A minibinder against phosphoribosyl-AMP cyclohydrolase

We start with a helical minibinder of 71 residues, which lays its second and third helices against a bacterial phosphoribosyl-AMP cyclohydrolase.

The target: MSDNWIENLKYDERGLIPAIAQDHQDGTILMMAWMNRHALELTIATGEVHYWSRSRQELWHKGATSGHIQKLKKLYYDCDRDVILVKIEQVGDIACHTGERSCFFKEVPLTK

The starting design: GEIIRLLKRLLKRFERFLKRKDSAIGQMLYNIFKRILKNAKENSNKPGFKIIEKYYRMAVKPGNKWLKENQ

A model of the two together, with the target as the first chain:
């Protein structure tokens, strides 16, 4: 018996699962990226979020160079086991490579 | 090499801890490090392993810290 939930997540055909990072205090959605099982296990083991970079095809310790790491506070998987949510402390309040707090800063106007 | 030795020592510490305490988090961490050790043994001679080894080395310290804080 064990923590079989990691094994039982619905990884896609590339072995990846999407992961949403949310600020643990105010609930802001900061970014979305992908994890493979390795990245997820390292995230849990270190308490610092690791993703899988699809473009570089490598593990990605978020913020390791800049110091803007994401400290893990809580971890969820969704009801269908195909999405991860990490509630995090965003060190430096910069989650996006653009320098923005959140990657979701380009608003599409919705008009009536 | 050194990473395999470090991981084996860490796993022995987790085993001793789990003999004394029921801990779901401890068991989860043990299973993660056990898989990390398995991957290290299987892949240590393959291209790209030095990058993976760096991440494994970074994980050992938090693992030992967790045991120290929860002993």

From binder helix 2, Ile32 rests on the target's Ile6, Glu41 and Ile44, while Arg35 forms a salt bridge with that glutamate. From helix 3, Tyr55, Tyr56 and Pro62 meet the target helix carrying His38, Leu42 and Thr46, and Tyr55 also reaches the neighbouring strands. All structures and binding effects here come from computation, not measurement. Each candidate modifies the incumbent, the best design so far.

1. We begin with Pro62Arg in helix 3, where the proline leans on target Thr46. In terms of predicted binding, the substitution makes the binder far superior to the start, and it becomes the incumbent. Arginine keeps that contact, while binder Tyr56 and Met58 settle onto target Leu42 and Thr46. Proline disrupts helical hydrogen bonding, so removing it probably lets the helix sit better.

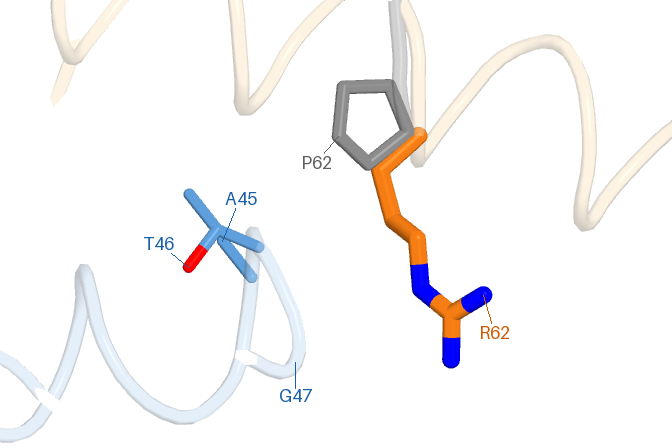
Pro62Arg, with the old side chain gray, the new one orange, and target Ala45, Thr46 and Gly47 blue. Each close-up shows one of several predicted models, with close polar atoms joined by dashes; the discussion ignores those that don't recur across predictions.

2. Next comes Tyr55Arg/Met58His, also in helix 3. The tyrosine touches target Leu42, His50, Leu59 and His61, and the methionine Thr46 and His61. Basically, the pair pushes computed binding sharply upward, and both are carried forward. Arg55 forms a salt bridge with target Glu48 and a hydrogen bond with His61, while binder His58 and Arg62 bond to the target's Thr46 backbone. These polar contacts may help, though this candidate alone cannot divide the credit.

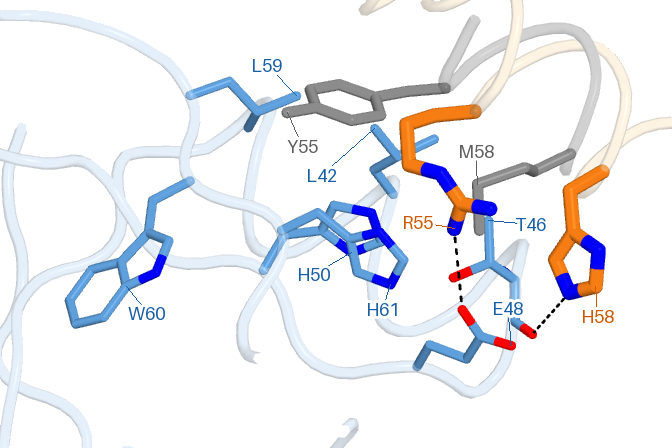
Tyr55Arg/Met58His among target Leu42, Thr46, Glu48, His50 and His61.

3. Leu29Arg changes a helix 2 residue that grazes target Ile44. Modelled in complex with the target, this variant is seemingly a weaker binder, so leucine stays. The arginine only brushes target Ile44 and Ala45, and binder His58 loses its bond to the target backbone. A charge may be unwelcome beside these nonpolar side chains.

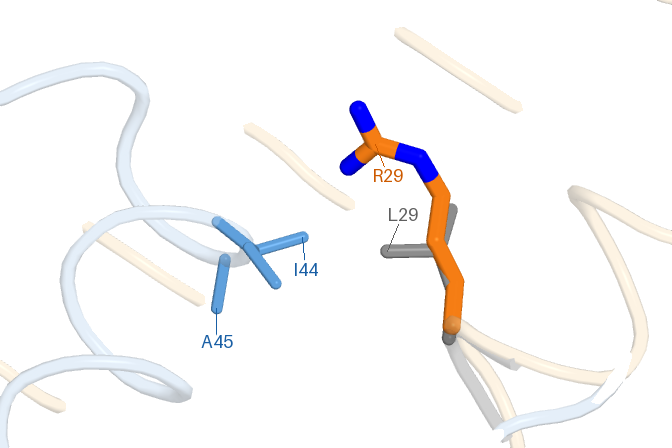
Leu29Arg beside target Ile44 and Ala45.

4. Arg55Ser replaces the arginine that lies against target Leu42, His50 and His61 and pairs with Glu48. For binding, it is predicted to leave the design on par with the incumbent, which stays. Serine hydrogen-bonds to target His50, and binder Asn39 and Ile52 pick up target His38 and Leu59. Those gains may offset the lost salt bridge.

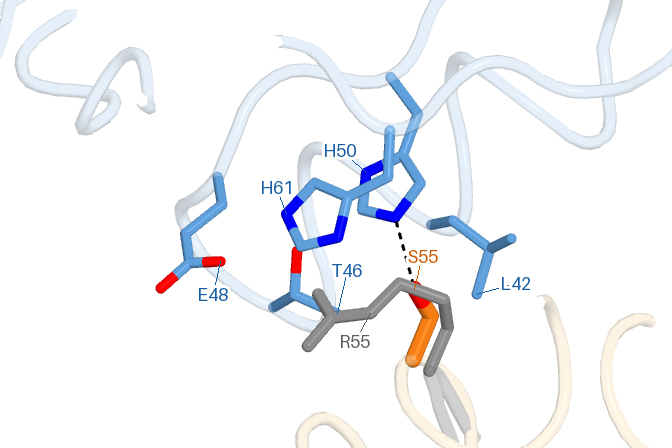
Arg55Ser with target Leu42, Glu48, His50 and His61.

5. In helix 2, Asn39His alters a residue that scarcely reaches target His38. Essentially, this moves expected binding nowhere, and we keep asparagine. The two histidines do pack together, but the contact apparently adds little.

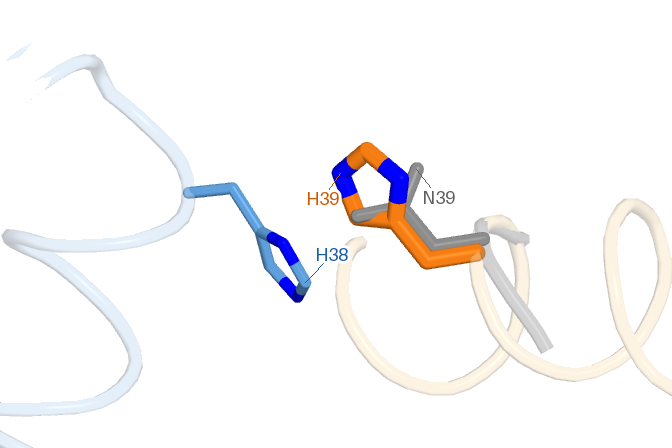
Asn39His next to target His38.

6. Arg55Tyr puts the original tyrosine in place of the arginine paired with target Glu48. The modelled variant appears to be a much weaker binder and is set aside. Tyrosine regains target Leu59, bonding to its backbone, but the salt bridge goes, as does binder His58's hydrogen bond. This isolates arginine's advantage over tyrosine. Yet serine gives up both interactions too, so their loss cannot fully explain the drop.

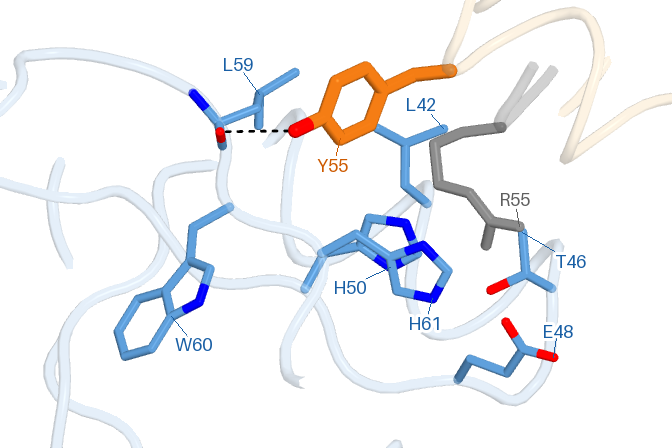
Arg55Tyr with target Glu48, His50, Leu59 and His61.

7. Now take Ile36Phe in helix 2, where isoleucine just skims target Leu42 and Ala45. As far as predicted binding goes, it makes the binder superior to the incumbent, which it replaces. The ring lies against target His38, Glu41, Leu42 and Ala45, and binder Ile52 gains contact with target His38 and Leu59. The larger nonpolar side chain probably fills space that isoleucine leaves open.

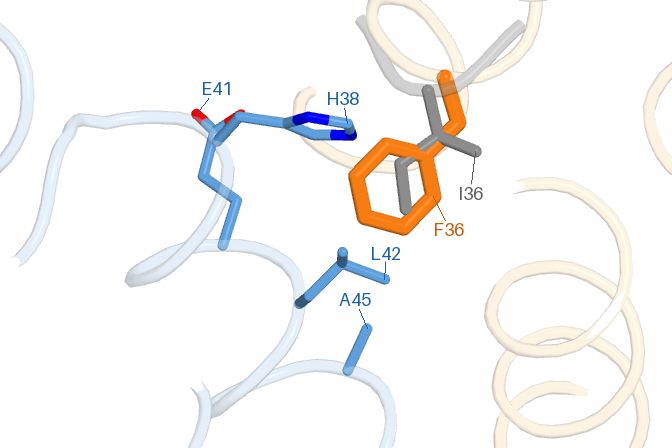
Ile36Phe against target His38, Glu41, Leu42 and Ala45.

8. Ile52Tyr/His58Met takes us to helix 3. The isoleucine touches target His38 and Leu59, while the histidine bonds to the Thr46 backbone and touches Glu48. Basically, computed binding stays put, and so does the incumbent. Tyrosine adds target Leu42 and methionine rests on Thr46 and His61, but the histidine's hydrogen bond and binder Arg55's salt bridge disappear. Gains and losses may cancel.

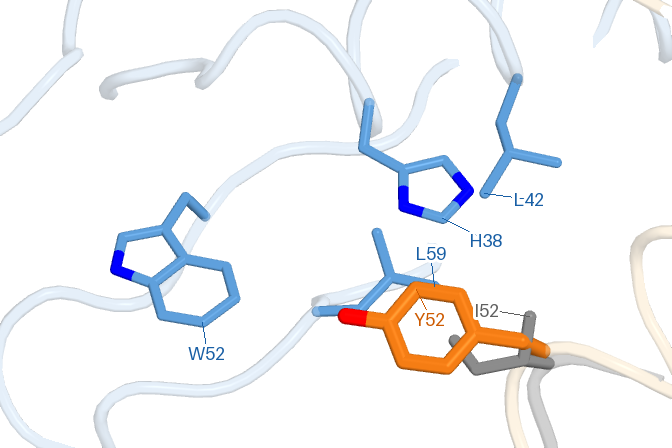
Ile52Tyr with target His38, Leu42, Trp52 and Leu59.

9. Ile32His/His58Tyr changes both helices: the isoleucine sits on target Glu41 and Ile44, the histidine on Thr46 and Glu48. In the model this variant looks far weaker as a binder, and it is dropped. No reliable placement emerges, so we have no contacts to read. A polar group at position 32 could spoil nonpolar packing, but either substitution might be responsible.

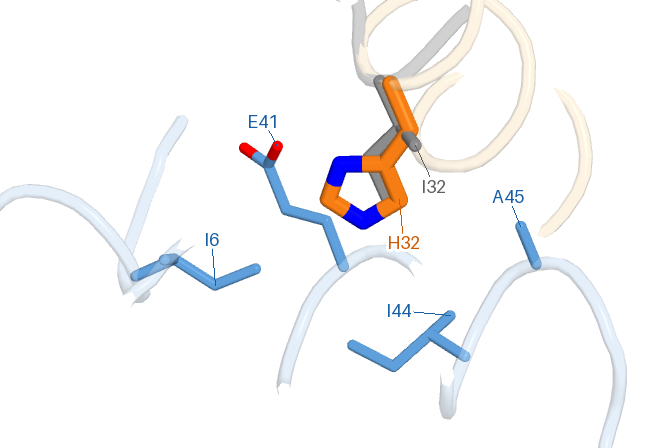
Ile32His with target Ile6, Glu41, Ile44 and Ala45.

10. Phe36Ser exchanges the ring lying on target His38, Glu41, Leu42 and Ala45. In terms of binding, it is predicted to make the design far inferior to the incumbent, so phenylalanine remains. The computation cannot place this binder with confidence. Small, polar serine presumably leaves that patch uncovered.

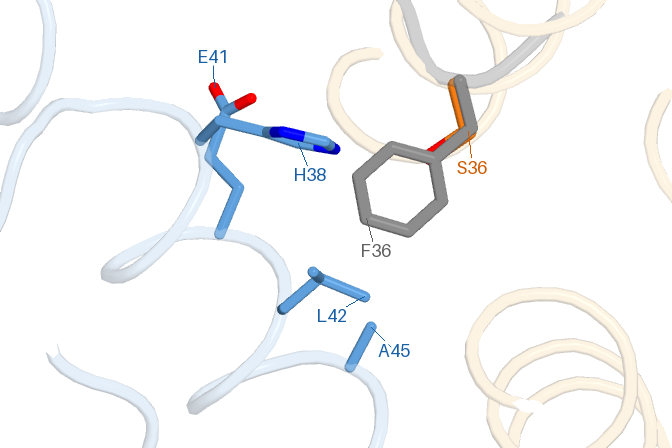
Phe36Ser, laid onto the earlier design's pose, with target His38, Glu41, Leu42 and Ala45.

11. Ala24Asp/Phe36Val alters the same ring, together with a helix 2 alanine that grazes target Ser2. The pair pushes expected binding steeply downward, and neither is kept. Neither new residue holds a steady contact, and binder Arg55 slips off target Leu42. Valine is probably too short, which fits the isoleucine and serine results, although the aspartate may contribute.

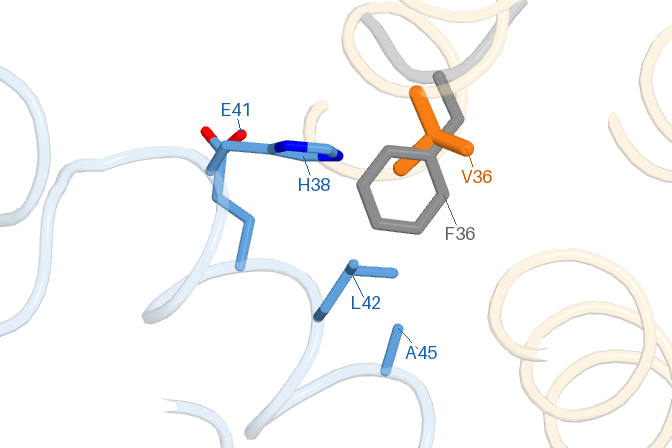
Phe36Val with target His38, Glu41, Leu42 and Ala45.

12. Asn39Phe returns to the asparagine at the edge of target His38. Modelled with the target, this variant is seemingly no different as a binder, and the incumbent holds. The ring rests on that residue as histidine does in candidate 5, again suggesting that extra contact here matters little.

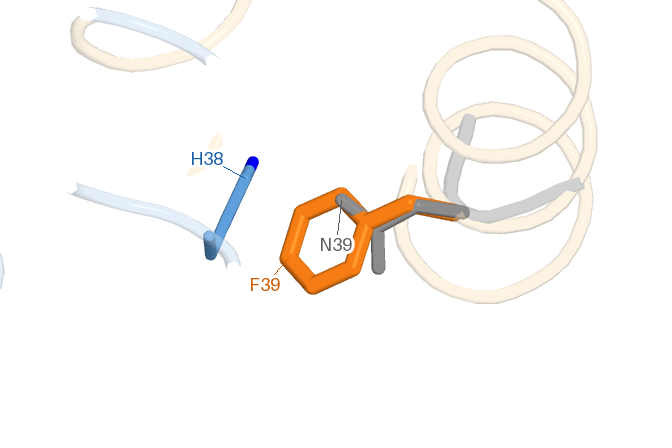
Asn39Phe next to target His38.

13. Phe36Arg/His58Ser replaces the ring on the target helix and the histidine bonded to target Thr46. For predicted binding, the pair leaves the design far inferior to the incumbent, and we discard it. There is no dependable model of the complex. Arginine's charge may suit the patch around target Leu42 and Ala45 poorly, but we cannot separate its effect from the serine's.

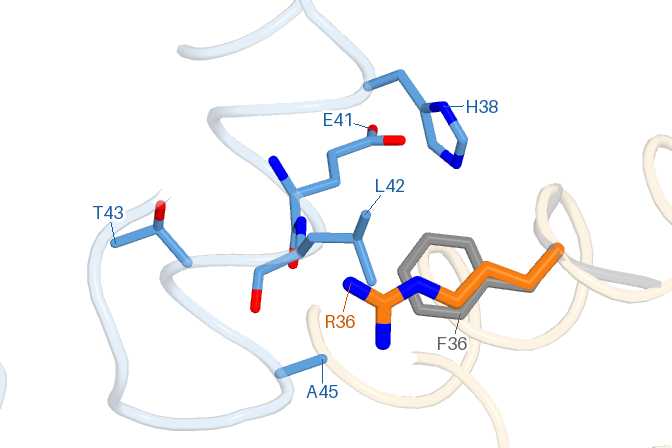
Phe36Arg, laid onto the earlier design's pose, with target His38, Glu41, Leu42 and Ala45.

14. Ala24Gly changes the alanine that lightly touches target Ser2. Basically, it takes computed binding nowhere, so alanine stays. The glycine backbone hydrogen-bonds to that serine, but a bond to a probably mobile chain end may be worth little.

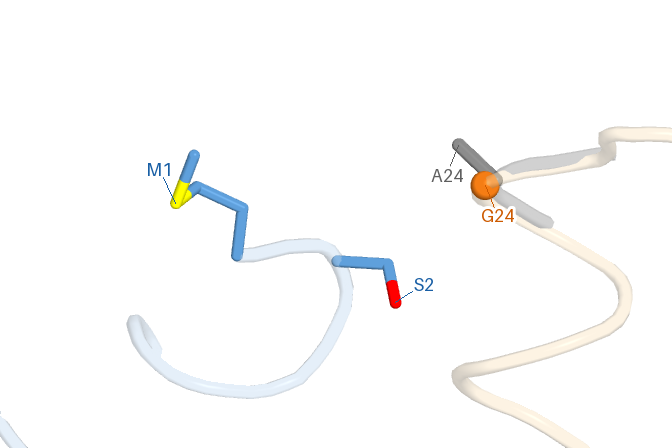
Ala24Gly near target Met1 and Ser2.

15. His58Arg swaps the histidine that touches target Glu48 and bonds to the Thr46 backbone. The modelled variant seems to bind about as well as the incumbent, which we retain. Arginine still rests on target Thr46 and trades the hydrogen bond for a salt bridge with Glu48, apparently an even exchange.

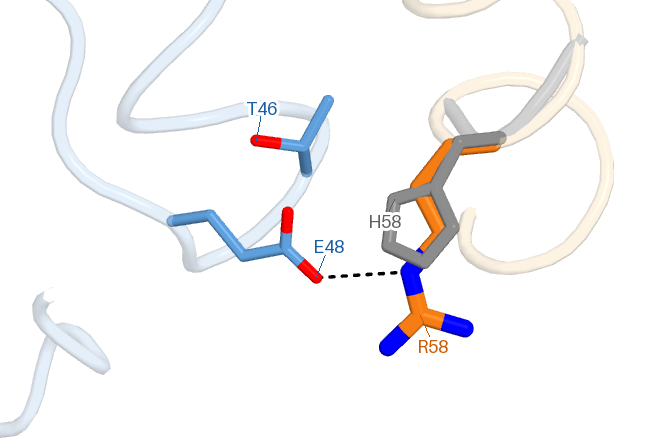
His58Arg with target Thr46 and Glu48.

16. Asn31Lys/Arg35Tyr lies in helix 2. The asparagine hydrogen-bonds to target Asp3, and the arginine bridges Asp3 and Glu41, close to the like-charged Arg37. In terms of expected binding, the pair makes the binder far inferior to the incumbent and is not adopted. Lysine merely brushes target Asp3, tyrosine hardly reaches Glu41, and binder Arg55 also loses its salt bridge. Breaking this polar network is the likely cost, though neither substitution is tested alone.

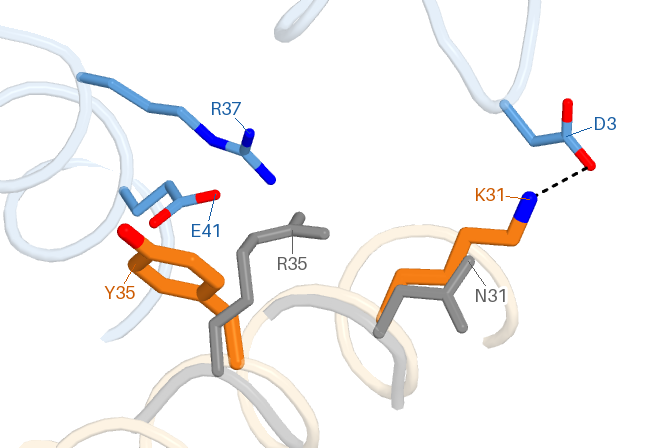
Asn31Lys/Arg35Tyr with target Asp3, Arg37 and Glu41.

17. Arg55Trp revisits the arginine that lies on target Leu42, His50 and His61 and pairs with Glu48. In essence, predicted binding does not move, and arginine stays. Tryptophan keeps the packing and adds target Leu59, while binder Arg62 bonds to the target's Ala45 backbone, perhaps compensating for the salt bridge. The contacts do not explain why tryptophan is tolerated when tyrosine is not.

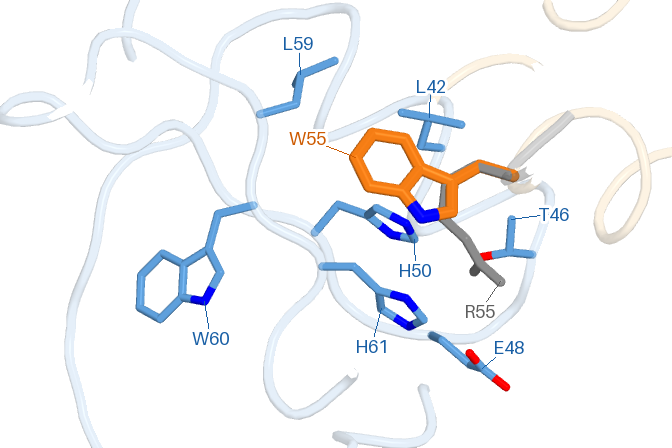
Arg55Trp with target Leu42, Glu48, His50, Leu59 and His61.

The best design overall is candidate 7, which carries Ile36Phe/Tyr55Arg/Met58His/Pro62Arg. It is predicted to bind far better than the start, and its interface is modelled with confidence.

Its sequence: GEIIRLLKRLLKRFERFLKRKDSAIGQMLYNIFKRFLKNAKENSNKPGFKIIEKRYRHAVKRGNKWLKENQ

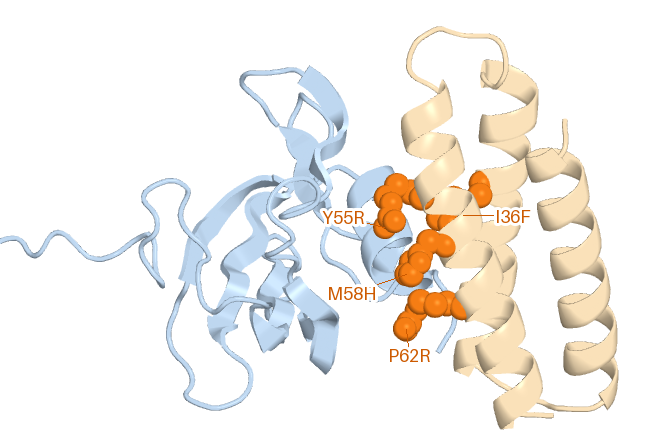
The whole final complex, with the target pale blue, the binder pale orange, and side chains that differ from the start as orange spheres.

So what does this target want? On binder helix 2, the predictions favor a large nonpolar ring at position 36, covering target His38, Glu41, Leu42 and Ala45. They also favor keeping Ile32 against target Ile44, and Asn31 and Arg35 facing the target's acidic Asp3 and Glu41, although that evidence comes from paired substitutions.

On helix 3, they favor arginine over proline at 62, beside target Thr46. Position 55 takes arginine, with serine and tryptophan comparable, and 58 takes histidine or arginine, each offering a polar contact. Binder Ile52 and Tyr56 complete the packing around target His38, while extra contacts from binder positions 24 and 39 bring no clear gain.

The predictions argue against tyrosine at 55, arginine at 29 and serine at 36. Valine and arginine at 36 also look unwise, though each appears only alongside another substitution.